# Designing a nanobody against a CopY family transcriptional repressor

The surface covered here is a mixed one: a groove lined by short hydrophobic side chains, edged by polar and positively charged residues, and continued by a strand at one side. The target is a transcriptional repressor of the CopY family from Gammaproteobacteria, possibly a single domain of it; repressors of this family control genes by binding DNA. The binder is a nanobody. Structures and outcomes alike in this document were computed, and none was measured.

Target sequence: MKLGELEKLLLNYLWRVKIANAKQAHLHFEKIRGGTLNTIQSTLDRLYKKGLLSRKKCSHAFAYSPAIERKELLGSLITDITQELAKNDSEAVLEAFVDISSQLDPLSLQRLEDLIASRKNEIIKKDD

Starting nanobody sequence: EVQLVESGGGLVQAGGSLRLSCVASGINIDGALMAWYRQPPGNERDWVATIIDTLKTYADSVKGRFTVSRDNAKNTLYLQMNSLEPEDTATYYCWDNDADIWGQGTLVTVSS

Predicted starting complex, target first:
């Protein structure tokens, strides 16, 4: 799945505000990057057709909401890459995340370790 | 000048209720996309509710307990919070999409 620059910006915006129509999205992005309402509307429609947004009729326009959360989209993209390149080798995927984290900075690796510890504590807590 | 001012926070016992207000000045909130967020102590700001025209949506953790509404005549956004839990303890902020501004926040503390 390929996402254009404005598609990514609109997804990030909608993950933050949770629901918006094209007019409100345009008002937000007009101040930041300019552009037309027609461009925003067509981009929202493309995201809807890709299954990344849902929509409902509200007054005189569609209101769009995320159909998939950020974490779910990332998981789907990783799964696609794993199936195409790593043949569902989950160990290779985990090694790549660790390697990338250690290359970025030491704090990124520590944050990953903290996240793992937090998830283990949640599991232990539920078993109690 | 464009300004959002939250009020109505305070200390409340678990199971209690509070109504937060967000008074807007310098902008008209009629039909606008506005939202409530909250920042628990030591944590990042989390989304609570969004209102656009008459359409409302809520975070799962507050569905059925919180209600967002607006009074266009008073240019004020409300958050009615019922059945409060200690996990609802946070500073609550209102945000306006058109002006891209935040209020100063109002603290809600829910004791057990």
């Amino acid at each position: 799945m390929k996402l254009g620059e404005l598609e990514k910006l609109l997804l990030n915006y909608l993950w933050r505000v949770k629901i918006a129509n094209a007019k409100q999205a345009h008002l937000h992005f007009e101040k930041i990057r300019g552009g037309t309402l027609n461009t925003i509307q067509s981009t929202l429609d493309r995201l809807y057709k890709k299954g990344l947004l849902s929509r409902k009729k509200c007054s005189h326009a569609f209101a769009y909401s995320p159909a998939i959360e950020r974490k779910e989209l990332l998981g789907s993209l990783i799964t696609d890459i794993t199936q195409e390149l790593a043949k569902n080798d989950s160990e290779a995927v985990l090694e790549a995340f660790v390697d990338i984290s250690s290359q970025l900075d030491p704090l990124s690796l520590q944050r990953l370790e903290d996240l793992i510890a937090s998830r283990k504590n949640e599991i232990i807590k539920k078993d109690d | 000048e464009v300004q959002l001012v939250e009020s109505g926070g305070g200390l409340v016992q678990a199971g209690g209720s509070l109504r937060l207000s967000c008074v807007a000045s310098g902008i008209n909130i009629d039909g606008a996309l506005m939202a409530w967020y909250r920042q628990p102590p030591g944590n990042e700001r989390d989304w609570v509710a969004t209102i656009i025209d008459t359409l409302k949506t809520y975070a799962d953790s507050v569905k059925g307990r919180f209600t967002v509404s607006r009074d266009n005549a008073k240019n004020t956004l409300y958050l009615q919070m019922n059945s409060l839990e200690p996990e609802d303890t946070a500073t609550y902020y209102c945000w306006d999409n058109d002006a891209d501004i935040w209020g100063q926040g109002t603290l809600v503390t829910v004791s057990s």

Residues are numbered sequentially along each chain. On the target, the covered helices contribute Tyr13, Arg16, Val17, Gln24, Leu27, His28 and Lys31. The loop between them brings Lys18, Ile19, Ala20 and Asn21, and the strands add Lys56, Cys58, Ala63 and Ser65.

In the starting nanobody, Leu33 of CDR1 sat against target Val17, Ala20 and Gln24. From CDR2, Ile52 and Leu55 covered Ile19 and its neighbors, while Thr50 hydrogen-bonded to the backbone of Val17. From CDR3, Trp95 rested on Val17, and Asn97 hydrogen-bonded to Tyr13 and to the backbone of Gln24. Two framework residues helped: Tyr37 hydrogen-bonded to the backbone of Arg16, and Trp47 lay on Lys18. This design was the first reference.

## Asp100Trp

The first swap was in CDR3, where binder Asp100 lay near target His28 and Lys31 with only slight contact. Tryptophan replaced a small acid with a large, neutral aromatic ring.

The variant was predicted to bind worse, and the reference stayed. The model gave no reliable placement for Trp100, so its contacts cannot be read. A likely reason is the loss of a negative charge beside a basic patch, together with the added bulk.

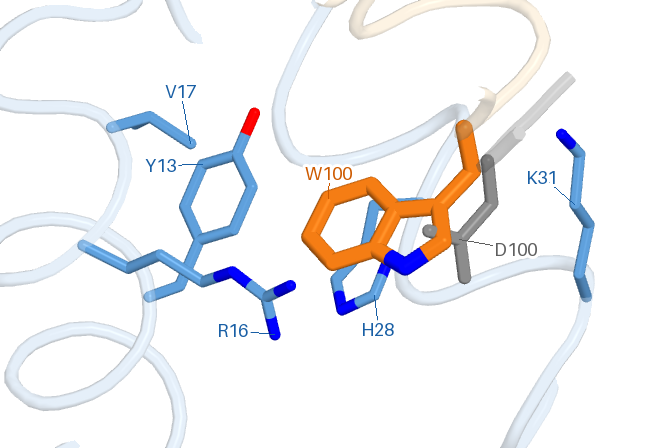
Asp100Trp, with the old side chain in gray, the new one in orange and target residues Tyr13, Arg16, Val17, His28 and Lys31 in blue. The close-ups each come from a single predicted structure, whose polar contacts are dashed; the text counts only contacts that most of the models share.

## Asp53Pro with Thr57Ile

This step changed two CDR2 residues at once. Binder Asp53 made a glancing contact with target Ser59, and Thr57 packed against Ile19. The swaps brought in a rigid proline and a purely hydrophobic isoleucine.

The predicted effect was negative, so the reference was kept. Neither new residue had a dependable pose. Proline may have strained the loop, but the two swaps were made together and the blame cannot be divided.

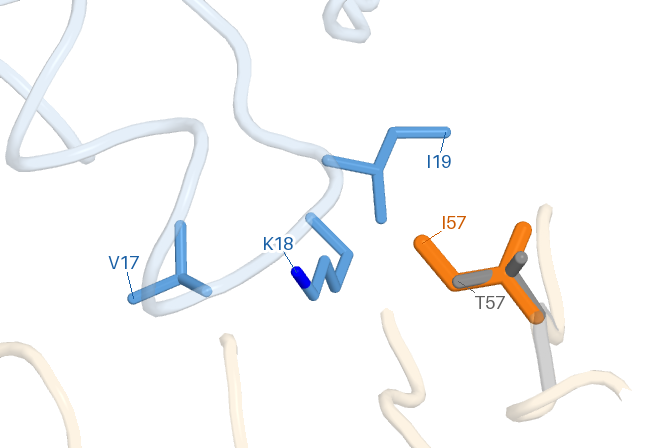
Thr57Ile, laid onto the earlier design's pose, near target residues Val17, Lys18 and Ile19.

## Trp95Ile with Asp100Tyr

Both swaps fell in CDR3. Binder Trp95 packed on target Val17, and Asp100 again had its slight contact with His28 and Lys31. Isoleucine shortened the first side chain and removed its ring; tyrosine put a ring in place of the acid at the second.

The pair came out behind in the prediction, and the reference did not change. No trustworthy contacts were available for either new side chain. Isoleucine offers less surface than tryptophan, and tyrosine lacks the acid's charge; either loss could have contributed.

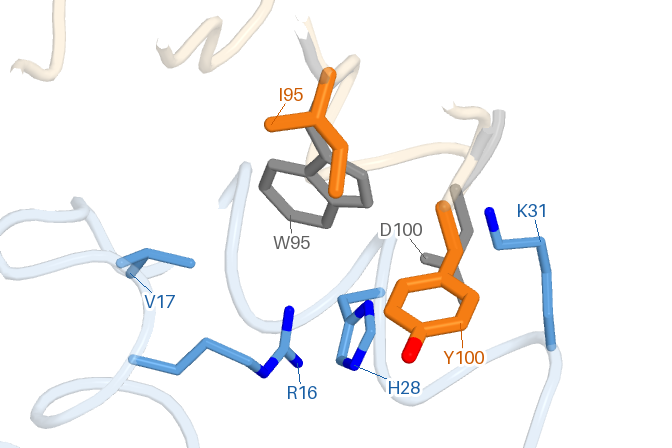
Trp95Ile and Asp100Tyr, laid onto the earlier design's pose, near target residues Arg16, Val17, His28 and Lys31.

## Thr57Lys

Here position 57 in CDR2 was changed alone. Threonine had packed on target Ile19 and nothing else; lysine is longer, flexible and positively charged.

The variant was expected to be a stronger binder and became the new reference. Lys57 kept the contact with Ile19, added packing on target Lys18, and hydrogen-bonded to both the backbone of Lys18 and Ser65. The probable advantage is reach: a long side chain with a polar end can cover Ile19 and still find polar partners.

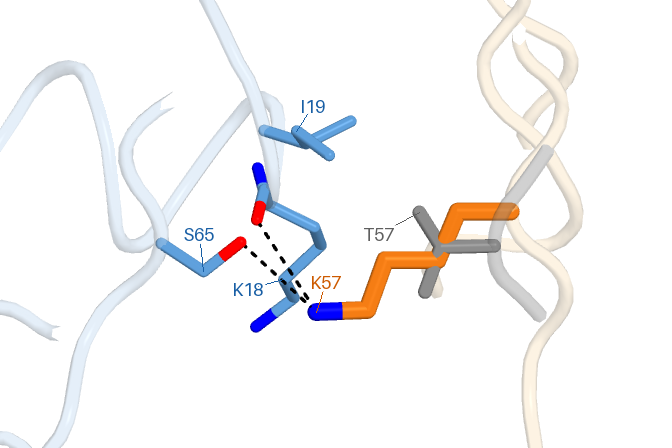
Thr57Lys near target residues Lys18, Ile19 and Ser65.

## Leu55Tyr

Binder Leu55, also in CDR2, packed on target Ile19 and Cys58. Tyrosine brought a larger side chain with a hydroxyl group.

This one was predicted to bind worse, leaving the Lys57 design as the reference. Tyr55 still packed on Ile19 and gained both packing and a hydrogen bond with target Lys56, but the contact with Cys58 was gone. It seems that the new polar contact did not make up for a compact hydrophobic side chain.

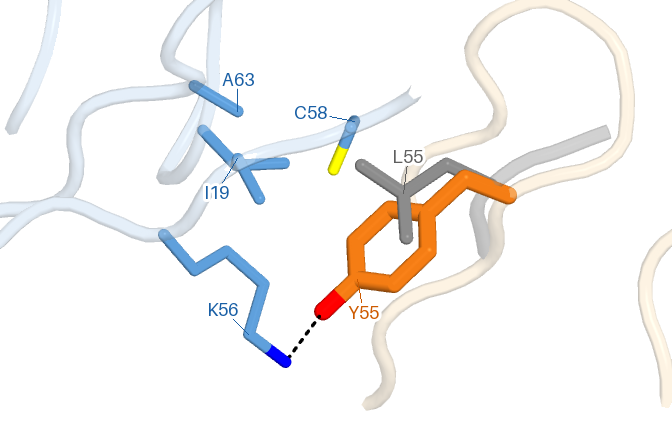
Leu55Tyr near target residues Ile19, Lys56, Cys58 and Ala63.

## Ile52Phe

Binder Ile52 occupied the middle of the CDR2 contact, against target Ile19 and Ala20. Phenylalanine kept the position hydrophobic but made it larger and aromatic.

The swap came out far ahead in the prediction and was adopted as the reference. Phe52 packed on Ile19, Ala20, Asn21 and Gln24, a wider footprint than isoleucine had. Elsewhere, binder Trp95 and Asn97 both gained packing on target His28. The larger nonpolar surface probably accounts for much of the gain.

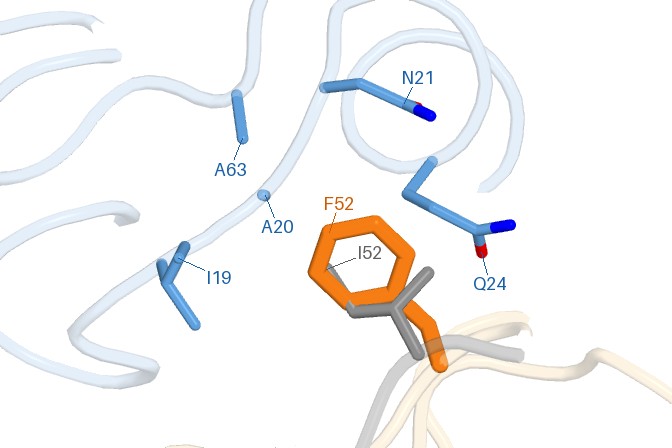
Ile52Phe near target residues Ile19, Ala20, Asn21, Gln24 and Ala63.

## Asn97His

Binder Asn97 in CDR3 was a hub. Its side chain hydrogen-bonded to target Tyr13 and to the backbone of Gln24, its own backbone hydrogen-bonded to His28, and it packed on Tyr13 and His28. Histidine is larger but can also hydrogen-bond.

The prediction showed no real difference, and the Phe52 design remained the reference. His97 kept the hydrogen bond to Tyr13 and packed on Tyr13 and Gln24, but the other two hydrogen bonds disappeared. Further off, Leu33 and Tyr37 lost contacts while Phe52 and Asp53 gained some. These gains and losses may roughly have balanced.

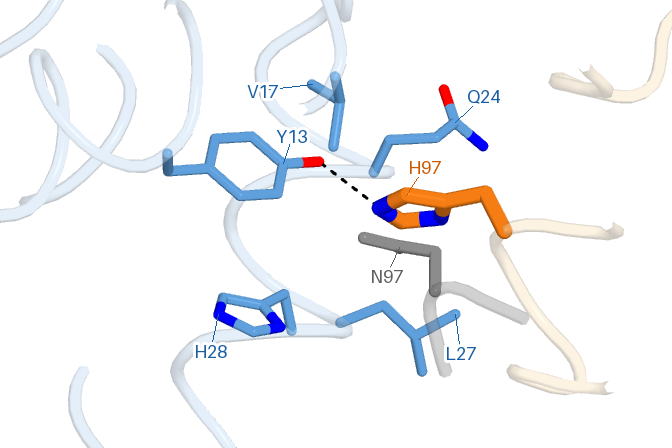
Asn97His near target residues Tyr13, Val17, Gln24, Leu27 and His28.

## Phe52Leu with Asn97Asp

Two well-connected binder positions changed together. Phe52 covered target Ile19, Ala20, Asn21 and Gln24, and Asn97 held its network around Tyr13, Gln24 and His28. Leucine is smaller and not aromatic; aspartate is close to asparagine in size but carries a negative charge.

The double variant was predicted to bind far worse, and the reference stood. The model did not place either new side chain convincingly. Lost aromatic surface and an unwelcome charge are both plausible causes, and this step cannot separate them.

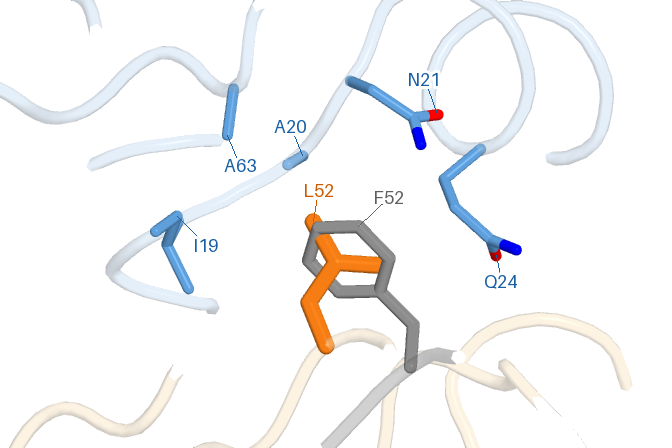
Phe52Leu near target residues Ile19, Ala20, Asn21, Gln24 and Ala63.

## Phe52Trp

Position 52 was then tested alone with tryptophan, which is aromatic like phenylalanine but larger. The old residue's contacts were the same four: target Ile19, Ala20, Asn21 and Gln24.

The predicted effect was strongly negative, so Phe52 was retained. Trp52 had no dependable pose. Since the swap kept the aromatic character, the added size is the likelier problem.

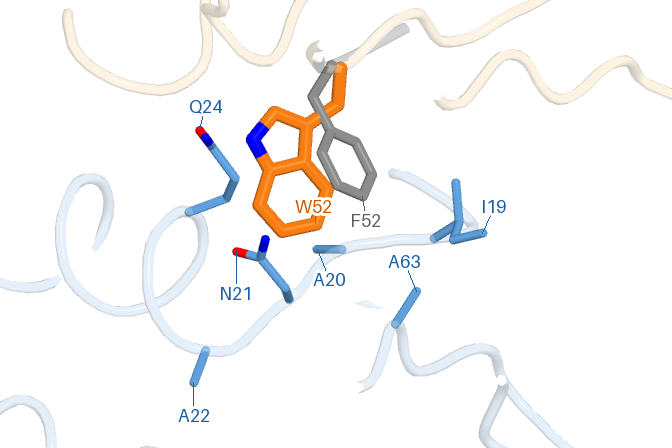
Phe52Trp, laid onto the earlier design's pose, near target residues Ile19, Ala20, Asn21, Ala22, Gln24 and Ala63.

## Leu33Asn

Binder Leu33 in CDR1 packed on target Val17, Ala20 and Gln24, and its backbone hydrogen-bonded to Gln24. Asparagine is somewhat smaller and polar.

The variant was expected to be a much weaker binder, and the reference was unchanged. Asn33 hydrogen-bonded to Gln24 and to the backbone of Ile19, yet it no longer packed on Val17 or Ala20. Nearby, Thr50 lost its hydrogen bond to the backbone of Val17. Polar contacts apparently could not replace hydrophobic cover here.

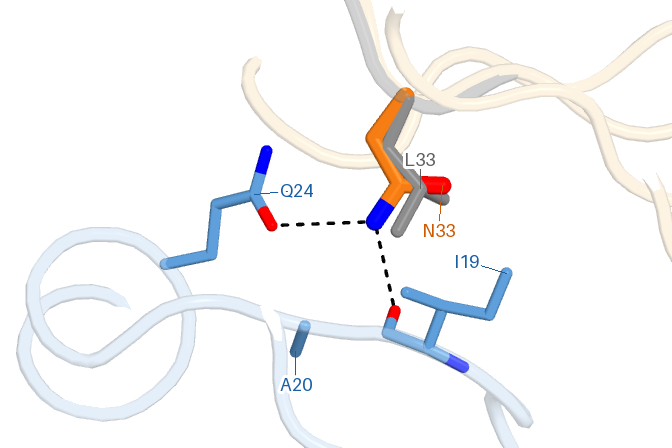
Leu33Asn, with the old binder laid onto the new pose, near target residues Ile19, Ala20 and Gln24.

## Leu33Phe

The same leucine, with the same contacts to target Val17, Ala20 and Gln24, was next exchanged for phenylalanine. This kept the position hydrophobic while making it bulkier.

It came out far behind in the prediction, and Leu33 stayed in the reference. Phe33 was not placed with any certainty. Its size may be at fault, because its hydrophobic character was preserved.

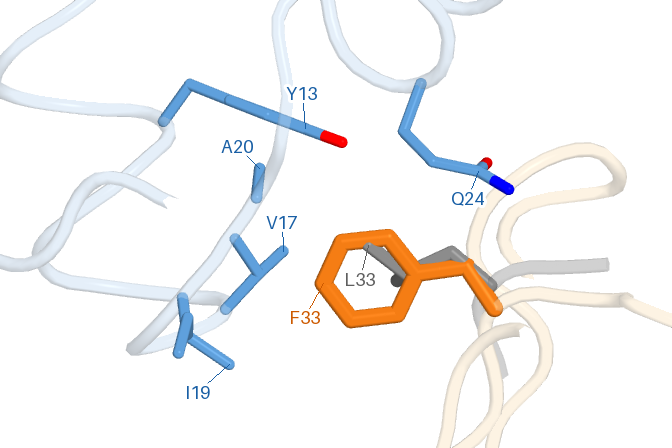
Leu33Phe near target residues Tyr13, Val17, Ile19, Ala20 and Gln24.

## Phe52Gly with Ala99Tyr

This step removed the Phe52 side chain, with its contacts to target Ile19, Ala20, Asn21 and Gln24, and added a large one at Ala99 in CDR3, which had no steady target contact.

The pair was predicted to bind far worse, so the reference held. Neither residue had a reliable pose. Glycine leaves nothing to cover Ile19, a likely cost, though the share owed to Tyr99 is unknown.

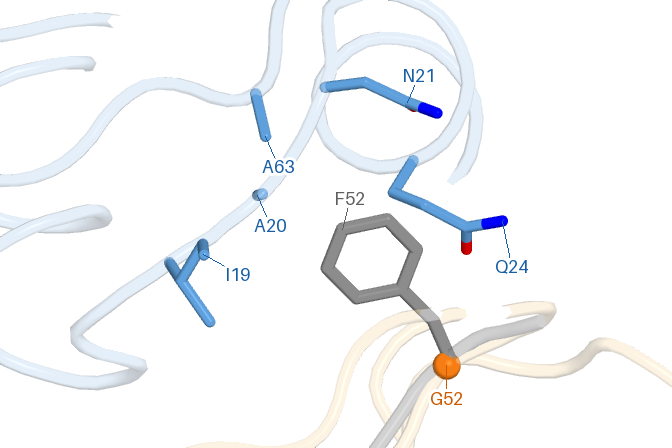
Phe52Gly, laid onto the earlier design's pose, near target residues Ile19, Ala20, Asn21, Gln24 and Ala63.

## Ala32Leu with Asp98Tyr

One swap was in CDR1 and the other in CDR3. Binder Ala32 only grazed target Gln24, and Asp98 packed on Leu27. Leucine enlarged the first side chain; tyrosine replaced the second's charge with an aromatic ring.

The predicted effect was positive, and the double variant became the reference. Tyr98 packed on Leu27, and its backbone hydrogen-bonded to Lys31. Leu32 made only slight contact with Gln24 and Leu27. Binder Gly31 gained a backbone hydrogen bond to Gln24, and Asn97 gained a hydrogen bond to His28. An aromatic ring suits a leucine neighbor better than an acid does, but the two swaps were not tested apart.

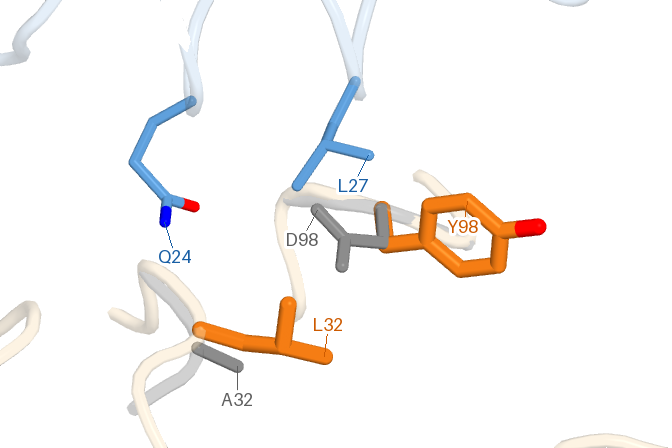
Ala32Leu and Asp98Tyr near target residues Gln24 and Leu27.

## Phe52Leu with Asn97Asp, in the Leu32 and Tyr98 background

The earlier pair was repeated on the new reference. Phe52 had its usual four target contacts, and Asn97 now hydrogen-bonded to His28 as well as Tyr13, alongside its links to Gln24.

Again the pair was predicted to bind far worse, and the reference was kept. Both new residues lacked a convincing placement. The changed background did not rescue them, which fits a need for the aromatic ring, the neutral amide, or both.

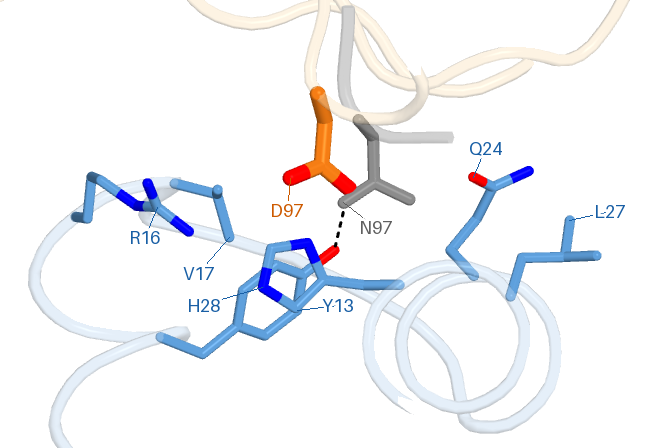
Asn97Asp near target residues Tyr13, Arg16, Val17, Gln24, Leu27 and His28.

## Lys56Thr

Binder Lys56, in CDR2, had no steady contact with the target. Threonine made it shorter and uncharged.

The prediction was essentially level, and the reference kept its lysine. Thr56 made no steady contact either, which probably explains the small effect.

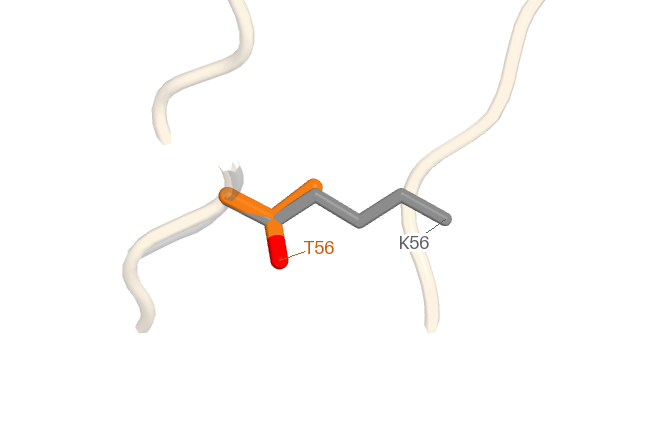
Lys56Thr, with no target residue close enough to be drawn.

## Leu32Lys

Leu32 in CDR1 touched target Gln24 and Leu27 only lightly. Lysine exchanged its hydrophobic end for a charged one.

Predicted binding was about the same, so the reference was not replaced. Lys32 brushed Gln24 alone, and the backbone hydrogen bond from binder Gly31 to Gln24 was lost. With so little contact at stake, the side chain at 32 probably matters little.

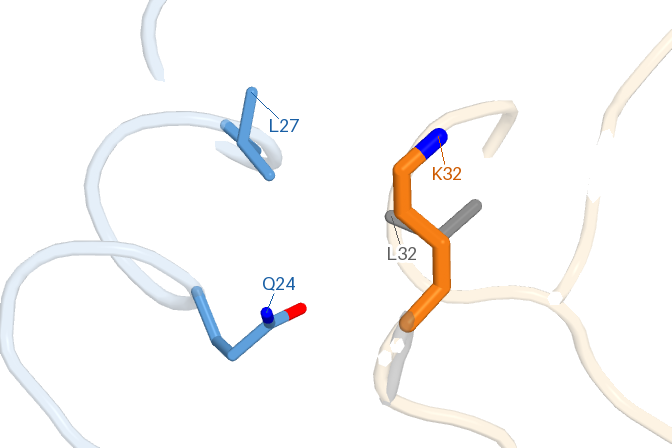
Leu32Lys near target residues Gln24 and Leu27.

## The best design

The overall best was the reference set by Ala32Leu with Asp98Tyr, which also carried Thr57Lys and Ile52Phe. It was predicted to bind far better than the starting nanobody, and its modelled interface was confident.

Final nanobody sequence: EVQLVESGGGLVQAGGSLRLSCVASGINIDGLLMAWYRQPPGNERDWVATIFDTLKKYADSVKGRFTVSRDNAKNTLYLQMNSLEPEDTATYYCWDNYADIWGQGTLVTVSS

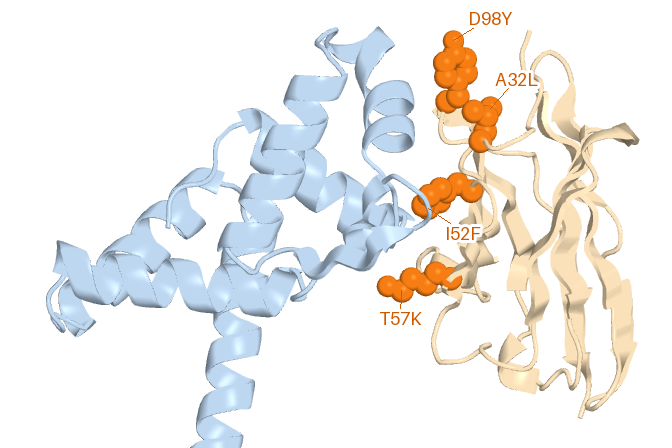
The whole final complex, with the target in pale blue, the binder in pale orange and the side chains that differ from the start as orange spheres.

## What this target wants from a binder

The predictions favor a hydrophobic center of well-judged size. Position 52 carried the clearest lesson: phenylalanine, spread over target Ile19, Ala20, Asn21 and Gln24, came out far ahead of isoleucine and of the larger tryptophan. Leucine and glycine also fell far behind, but only alongside other swaps. Position 33 favored leucine against Val17 and Ala20, with both polar asparagine and bulkier phenylalanine to be avoided. Position 55 favored leucine over tyrosine.

Around that center, the predictions favor matched polar groups. Lysine at 57 served Ile19, the Lys18 backbone and Ser65 together. At 97, a neutral side chain that can hydrogen-bond to Tyr13 looked best: asparagine and histidine were level, while aspartate failed only in company with Phe52Leu, so the case against it is suggestive.

In CDR3, keeping Asp100 is favored; in the final model it formed a salt bridge with Arg16 and packed on His28. Trp95, against Arg16, Val17 and His28, also seems worth keeping, though its only replacement was tested with a second swap. Tyrosine at 98 is promising beside Leu27, with the same reservation. Positions 32 and 56 appeared tolerant, which leaves them open to changes made for other reasons.